A tyrosine on a helix, with alanines close by, is the landmark of this site on a ribonuclease H-like protein from Dothideomycetidae fungi. The binder is a nanobody, numbered sequentially along its chain. Every structure and effect on binding here is a prediction model's best guess, with nothing measured.

Target: VFYCTSYETCERQAKLFLNEPIVGFDLEWETFASLKKHGAKQNVSLIQIASESQIGLFHVACFKGTTPEELMPPSLRTLLESESITKTGVNVVGDANRMRTFFQIEMKGLMELSHLYRIVRYSEQSPDMVNFKLCGLAMQVKDVLRLPLKKDETRVSRWSNKLNAQQIEYAAADAYAGFHLYHALENLRIVMDPRPPRPAFYE

Starting nanobody: QVQLQESGGGLVEAGGSLRLSCLGSGLSGPFVIMGWFRQAPGKEREFVASIWSIGGATNYADSVKGRFTISRDNAKNTVYLQMSSLKPEDTAVYYCAGYATSVGLVWGQGTQVTVSS

Modelled complex:
Amino acid sequence: VFYCTSYETCERQAKLFLNEPIVGFDLEWETFASLKKHGAKQNVSLIQIASESQIGLFHVACFKGTTPEELMPPSLRTLLESESITKTGVNVVGDANRMRTFFQIEMKGLMELSHLYRIVRYSEQSPDMVNFKLCGLAMQVKDVLRLPLKKDETRVSRWSNKLNAQQIEYAAADAYAGFHLYHALENLRIVMDPRPPRPAFYE
Amino acid sequence: QVQLQESGGGLVEAGGSLRLSCLGSGLSGPFVIMGWFRQAPGKEREFVASIWSIGGATNYADSVKGRFTISRDNAKNTVYLQMSSLKPEDTAVYYCAGYATSVGLVWGQGTQVTVSS
């Protein structure tokens, strides 16, 4: 896990993901932040990116800058905007809307884990439950990976301040779980007969 | 073939300590997540602890928090459970589990832990 609290360290670590075909993606922000009263640091405090071998925690709230340009290293912007790099997680559209609102980033390559989960679990026996509703990450991990995620109060903690060990573990685990959940679900989908199609990407 | 083998179980007095180990073999890489479950006689298997291969994120059942510590050695594909302040209620068969994308969930054979009063 690379916990990056500066523009320069985030740029170095973001470069390491630019050749990945798919990454786990998540955001953290201040739970009580409002779009009208709070800026970018409170509304997108932490950006988590996970591959098979590494996890980057890009803590933009700790950067010295204040403008979106000062808070967004070029390689991280490239990663988020690339349609050739899939970003997967739960409620990725909600996360992408925050990135657009506060950083003017149009994220591409978005794959919603909830939709893939429903296709895999329900296509054969309950096709009416193949819909666009979200399924929580913790529930999917428990059902598919069988080893539950920690579910506790850390989820609603202060994300704009320098992170403690529990926050780093939580944020890293969410993105990494999303990465492996995608591959577990895809492996299950591939062997289904008939094989259902993948869900559509968001734009 | 992918296998998990537990060791370190046995008989221990209440308040004592025991260290379980679980060695993974046959996998060409680390398990994504490894952990421990336990099953007491006449009860369902219950989650005890887990640890991710990257980041070291851990999770514990409430009944063992503060008494048990999970750790792992990725180079050896091995997970450990350090148990301390043991209670008779901790008596169970302890099962190692590991998830890897290539094989799914793998279980060990189990090791008996008995805590006498």

At the start, the binder's W52 lies against the target's tyrosine, Y176, and its neighbors L149 and A177. Each candidate mutates the incumbent, the best design so far, and is compared with it.

What happens with S53->G and T101->W? The binder's S53, in CDR2, hydrogen-bonds to target Y176, while T101, in CDR3, bonds through its backbone to target N187.

Result: The candidate is predicted to bind worse, and the model cannot place it reliably. Either the missing hydroxyl or the bulky tryptophan could be responsible.

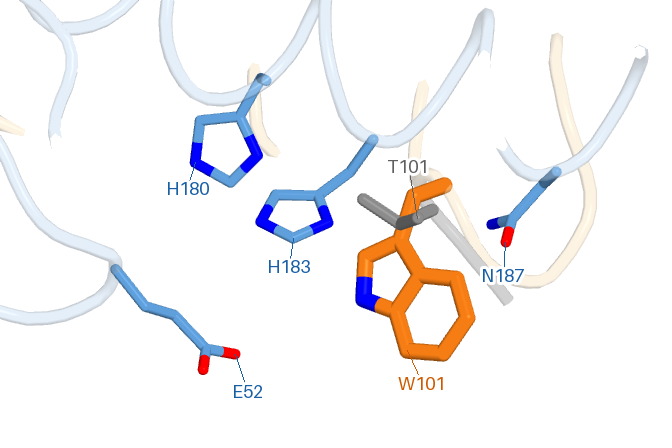
T101->W near target H180, H183 and N187, with the old side chain gray, the new one orange and target residues blue. Here and below, any dashes link polar atoms that lie close in one sampled model; some don't hold up in repeat predictions, and the text doesn't count them.

How about I54->L with Y99->F? In CDR2, I54 rests on the target's S53, I55 and Y176. In CDR3, Y99 rests on target L145.

Result: Predicted binding is better, and this pair makes the new incumbent. L54 adds target Q54 to its contacts, F99 adds A184, and the binder's W52 now reaches L145. Reshaping one greasy side chain and removing a hydroxyl from the other may suit these largely nonpolar patches, though the credit cannot be divided.

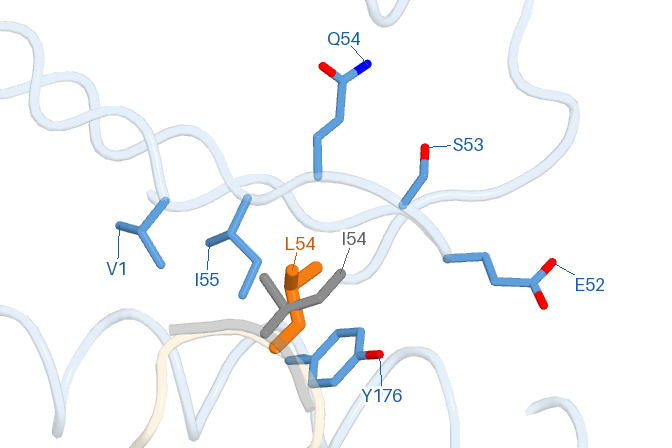
I54->L beside target S53, Q54, I55 and Y176.

What do G35->R and F99->G do together? G35, in CDR1, only grazes target L147, and F99 lies against target L145 and A184.

Result: This one is predicted to bind far worse, with no dependable pose. It puts a large charged residue near a leucine and strips away an aromatic ring, and either might be costly.

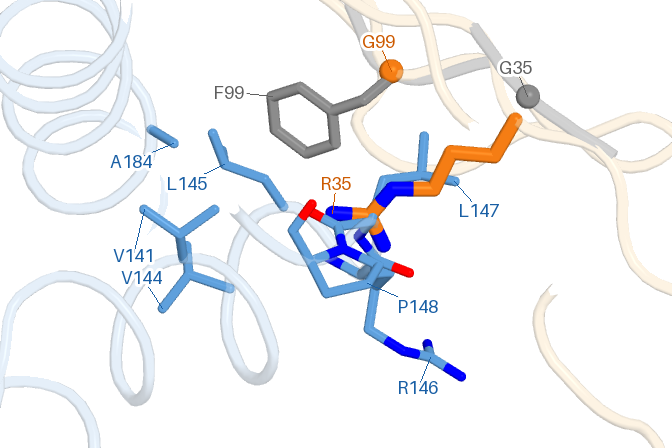
G35->R and F99->G near target L145, L147 and A184, laid onto the incumbent's pose.

What is the effect of G55->N? This CDR2 glycine just brushes the target's V1 and E169.

Result: Predicted binding is far worse, and the model settles on no clear arrangement. Asparagine may be too large or too polar for this spot beside the target's helix.

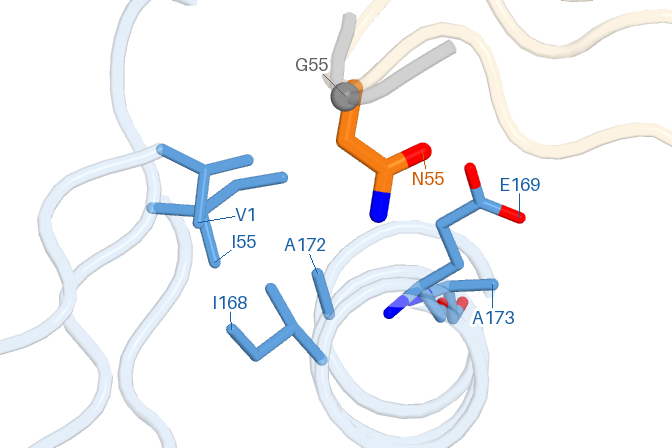
G55->N near target V1, E169, A172 and A173, laid onto the incumbent's pose.

How does L54->S fare alongside F99->M? L54 covers the target's S53, Q54, I55 and Y176, while F99 covers L145 and A184.

Result: The pair is predicted to bind far worse and yields no trustworthy pose. Serine gives up nonpolar surface and methionine swaps a flat ring for a flexible chain, but this candidate cannot separate their effects.

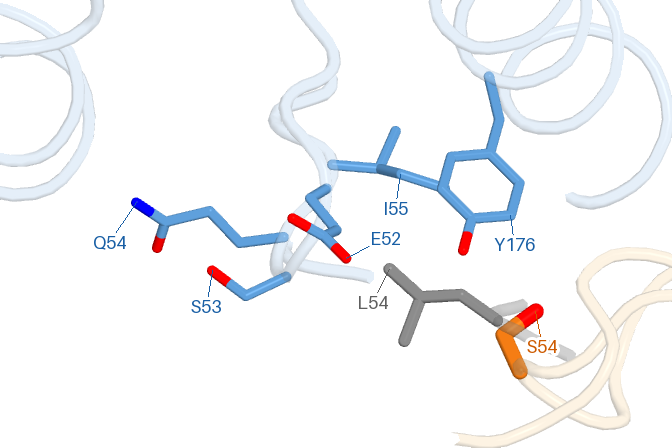
L54->S near target S53, Q54, I55 and Y176, laid onto the incumbent's pose.

What comes of L105->F? This CDR3 leucine leans on target R146.

Result: The candidate is predicted to bind better and becomes the incumbent. F105 touches both R146 and L147, probably because a broad ring covers more of that target loop. Elsewhere, the binder's T101 gains a hydrogen bond to target H180, while its N59 loses one to the backbone of P148.

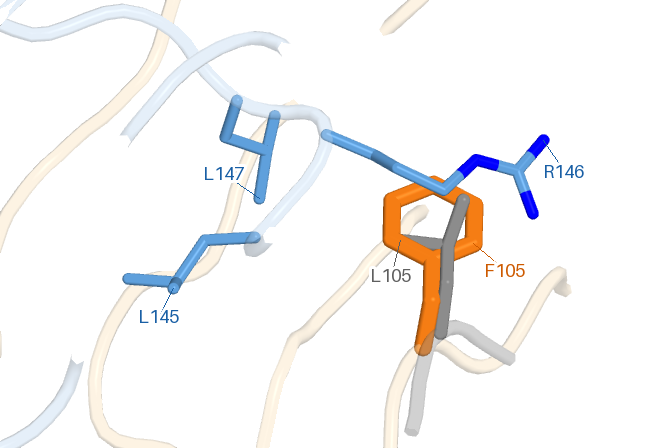
L105->F beside target L145, R146 and L147.

What about F99->V? The binder's phenylalanine spans target L145 and A184.

Result: Valine is predicted to bind far worse. It keeps L145 but no longer reaches A184, and the binder's T101 comes away from target H183. Being hydrophobic is apparently not enough here, and the side chain seems to need a ring's size as well.

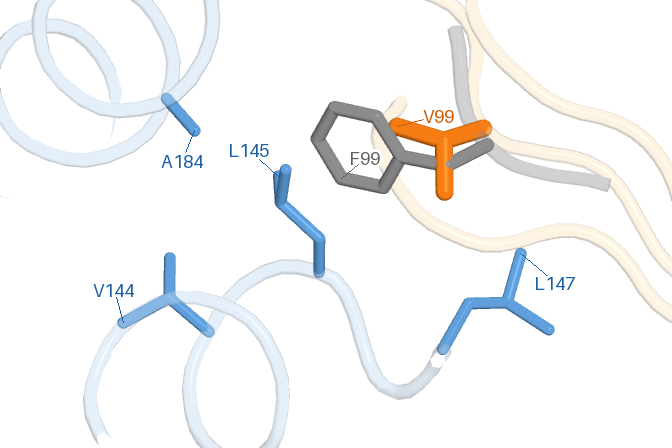
F99->V among target V144, L145, L147 and A184.

What does S50->T change? This CDR2 serine makes only glancing contact with target L147 and P148.

Result: Predicted binding is worse. T50 settles against L147, and the binder's N59 hydrogen-bonds to the backbone of target P148 and L149, but W52 loses touch with target V141 and L145. The extra methyl may shift the interface, trading away tryptophan packing that is worth more than the new bonds.

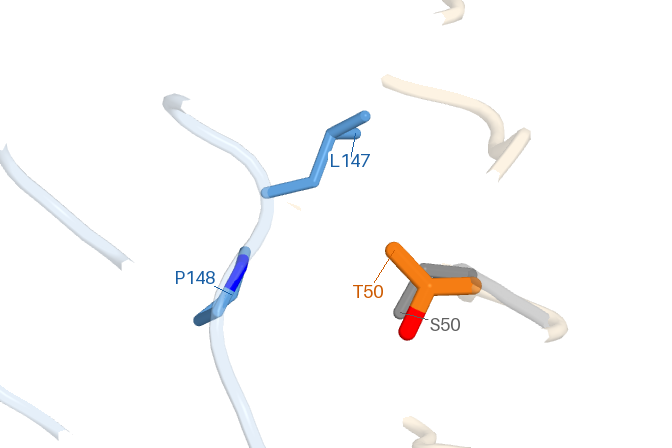
S50->T next to target L147 and P148.

What does L54->S do alone? The leucine sits against the target's S53, Q54, I55 and Y176.

Result: It is predicted to bind far worse. Of those partners, serine keeps only Y176, suggesting that the position needs enough nonpolar bulk to reach from the tyrosine to the neighboring strand. This mutation could by itself account for the earlier outcome with F99->M, so methionine's effect remains unknown.

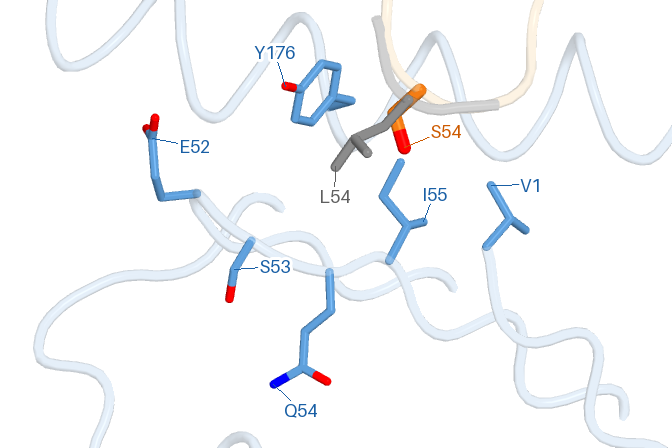
L54->S near target S53, Q54, I55 and Y176.

How does I33->T play out? This CDR1 isoleucine contacts target L147.

Result: Threonine is predicted to bind better and joins the incumbent. It still touches L147, and the gains appear elsewhere. The binder's W52 hydrogen-bonds to the backbone of target P148, while its N59 rests on P148 and bonds to the backbone of K150. A smaller residue may let CDR2 settle more snugly against this loop.

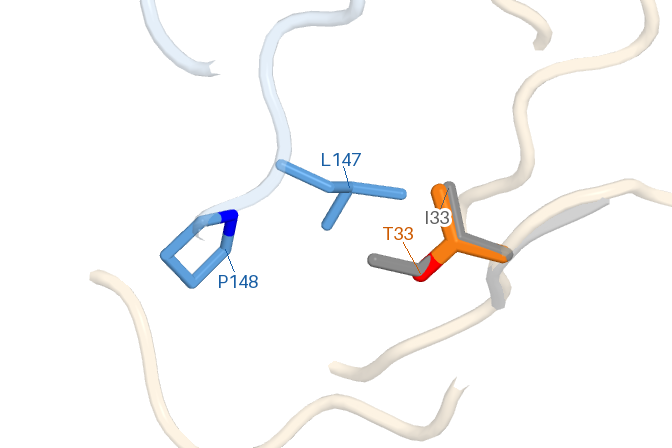
I33->T beside target L147 and P148.

What follows from G55->N with T101->L? G55 skims the target's V1, I55, E169 and A172. T101 hydrogen-bonds to target H180, rests on H183 and bonds through its backbone to N187.

Result: Predicted binding is far worse, with no reliable placement. Leucine lacks threonine's hydroxyl, but N55 already had a similar effect alone, so little can be concluded about L101.

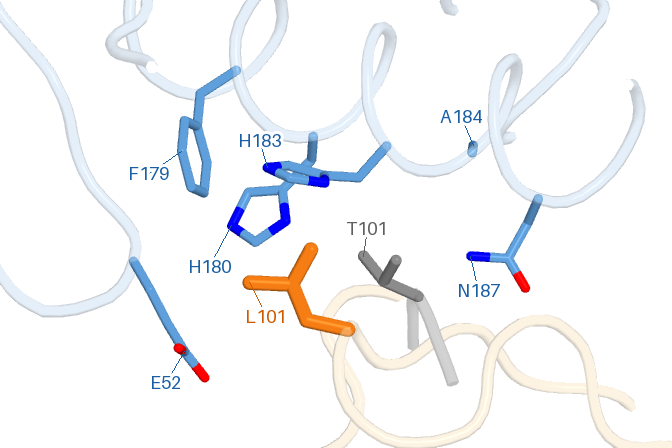
T101->L among target H180, H183, A184 and N187.

And L54->H with T101->R? L54 lies across the target's S53, Q54, I55 and Y176, and T101 engages H180, H183 and N187.

Result: The combination is predicted to bind far worse. H54 hydrogen-bonds to Y176 but loses the leucine's other partners. R101 forms a salt bridge with target E52 and a hydrogen bond to H183, giving up H180 and N187. The binder's W52 also loses its bond to P148. The new polar links seem not to repay these losses, though neither mutation can be singled out.

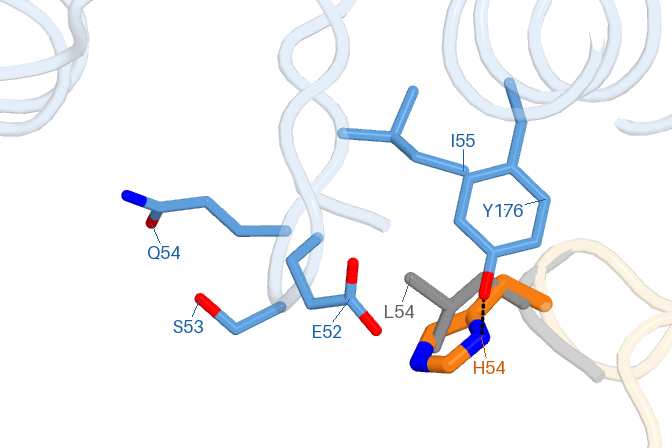
L54->H near target S53, Q54, I55 and Y176.

What does A57->K bring? This CDR2 alanine touches target E169.

Result: Lysine is predicted to bind worse, despite a salt bridge to target D152, a hydrogen bond to the backbone of K150, and packing on E169, Y170 and A173. Meanwhile the binder's S50 gains a bond to target P148 and N59 shifts from P148 to L149, but W52 loses its bond to P148 and V32 leaves Y176. Accommodating the long side chain may unsettle more valuable contacts.

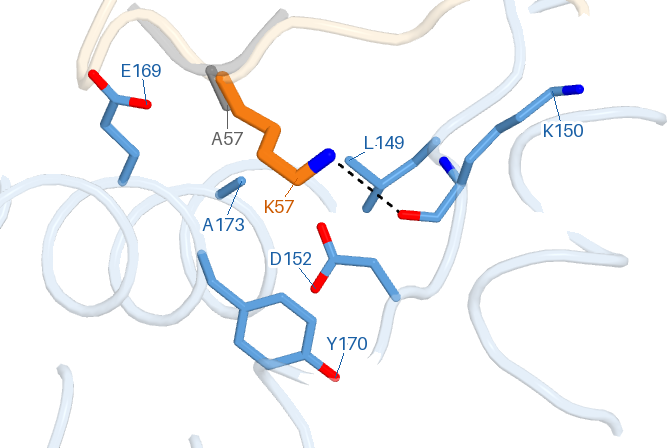
A57->K among target K150, D152, E169, Y170 and A173.

How does the binder respond to F105->D? The ring lies on target R146 and L147.

Result: Predicted binding is far worse, and no convincing pose emerges. Aspartate might in principle pair with the arginine, but this position seems to depend on nonpolar contact, which a short charged group supplies poorly.

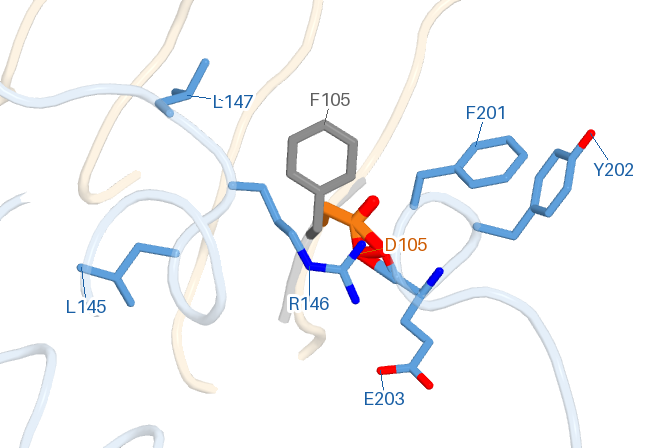
F105->D near target L145, R146 and L147.

What happens when L54->F accompanies F99->G? L54 contacts the target's S53, Q54, I55 and Y176, and F99 contacts L145 and A184.

Result: The candidate is predicted to bind far worse, and its position on the target is uncertain. Given the outcome with valine at 99, losing that ring is a plausible cause, which leaves the effect of F54 unresolved.

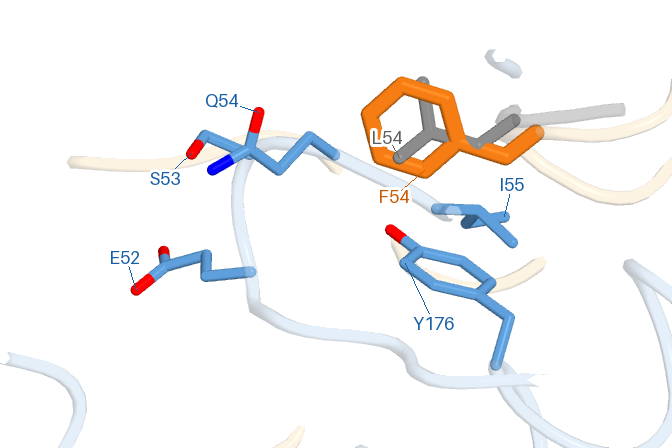
L54->F near target S53, Q54, I55 and Y176.

What about G55->A with N59->I? G55 lightly touches the target's V1, I55, E169 and A172. N59, also in CDR2, rests on target P148 and K150 and hydrogen-bonds to the latter's backbone.

Result: The pair is predicted to bind better and takes over as incumbent. A55 nestles against target A172 and A173, where a methyl may fit more easily than asparagine's amide. I59 gives up the hydrogen bond but stays on P148 and K150, whose ring and carbon chain could suit a nonpolar partner. Either mutation, or both, may supply the gain.

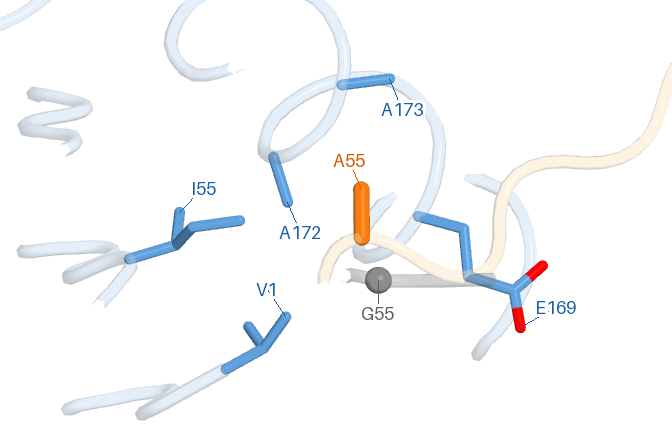
G55->A near target E169, A172 and A173.

That incumbent is the best design overall, carrying I33->T, I54->L, G55->A, N59->I, Y99->F and L105->F. It is predicted to bind far better than the starting nanobody, and its modelled interface is confident.

Final nanobody: QVQLQESGGGLVEAGGSLRLSCLGSGLSGPFVTMGWFRQAPGKEREFVASIWSLAGATIYADSVKGRFTISRDNAKNTVYLQMSSLKPEDTAVYYCAGFATSVGFVWGQGTQVTVSS

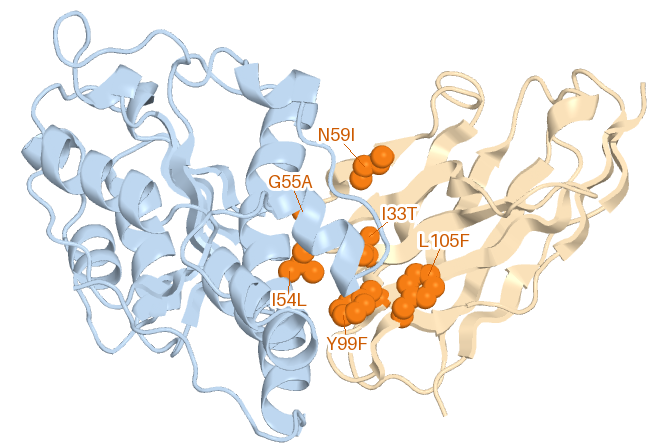
The final complex, with the target pale blue, the binder pale orange and side chains that differ from the start as orange spheres.

For this target, the predictions favor well-fitted nonpolar contact around Y176 and along the stretch from L145 to K150. The binder's W52, never mutated, sits at the center, touching both regions and bonding to the backbone of target P148. Around it, the favored side chains are leucine at 54 against target I55 and Y176, an aromatic ring at 99 across L145 and A184, and phenylalanine at 105 on R146 and L147.

Smaller residues do better at binder positions 33, 50 and 57, namely threonine, serine and alanine. Alanine at 55 and isoleucine at 59 are favored as a pair. The binder's S53 and T101 provide hydrogen bonds to target Y176, H180 and N187, though neither was changed alone.

The predictions argue against serine at 54, asparagine at 55, shrinking the ring at 99 and aspartate at 105. They also discourage adding salt bridges or hydrogen bonds at the expense of the contacts made by W52 and L54.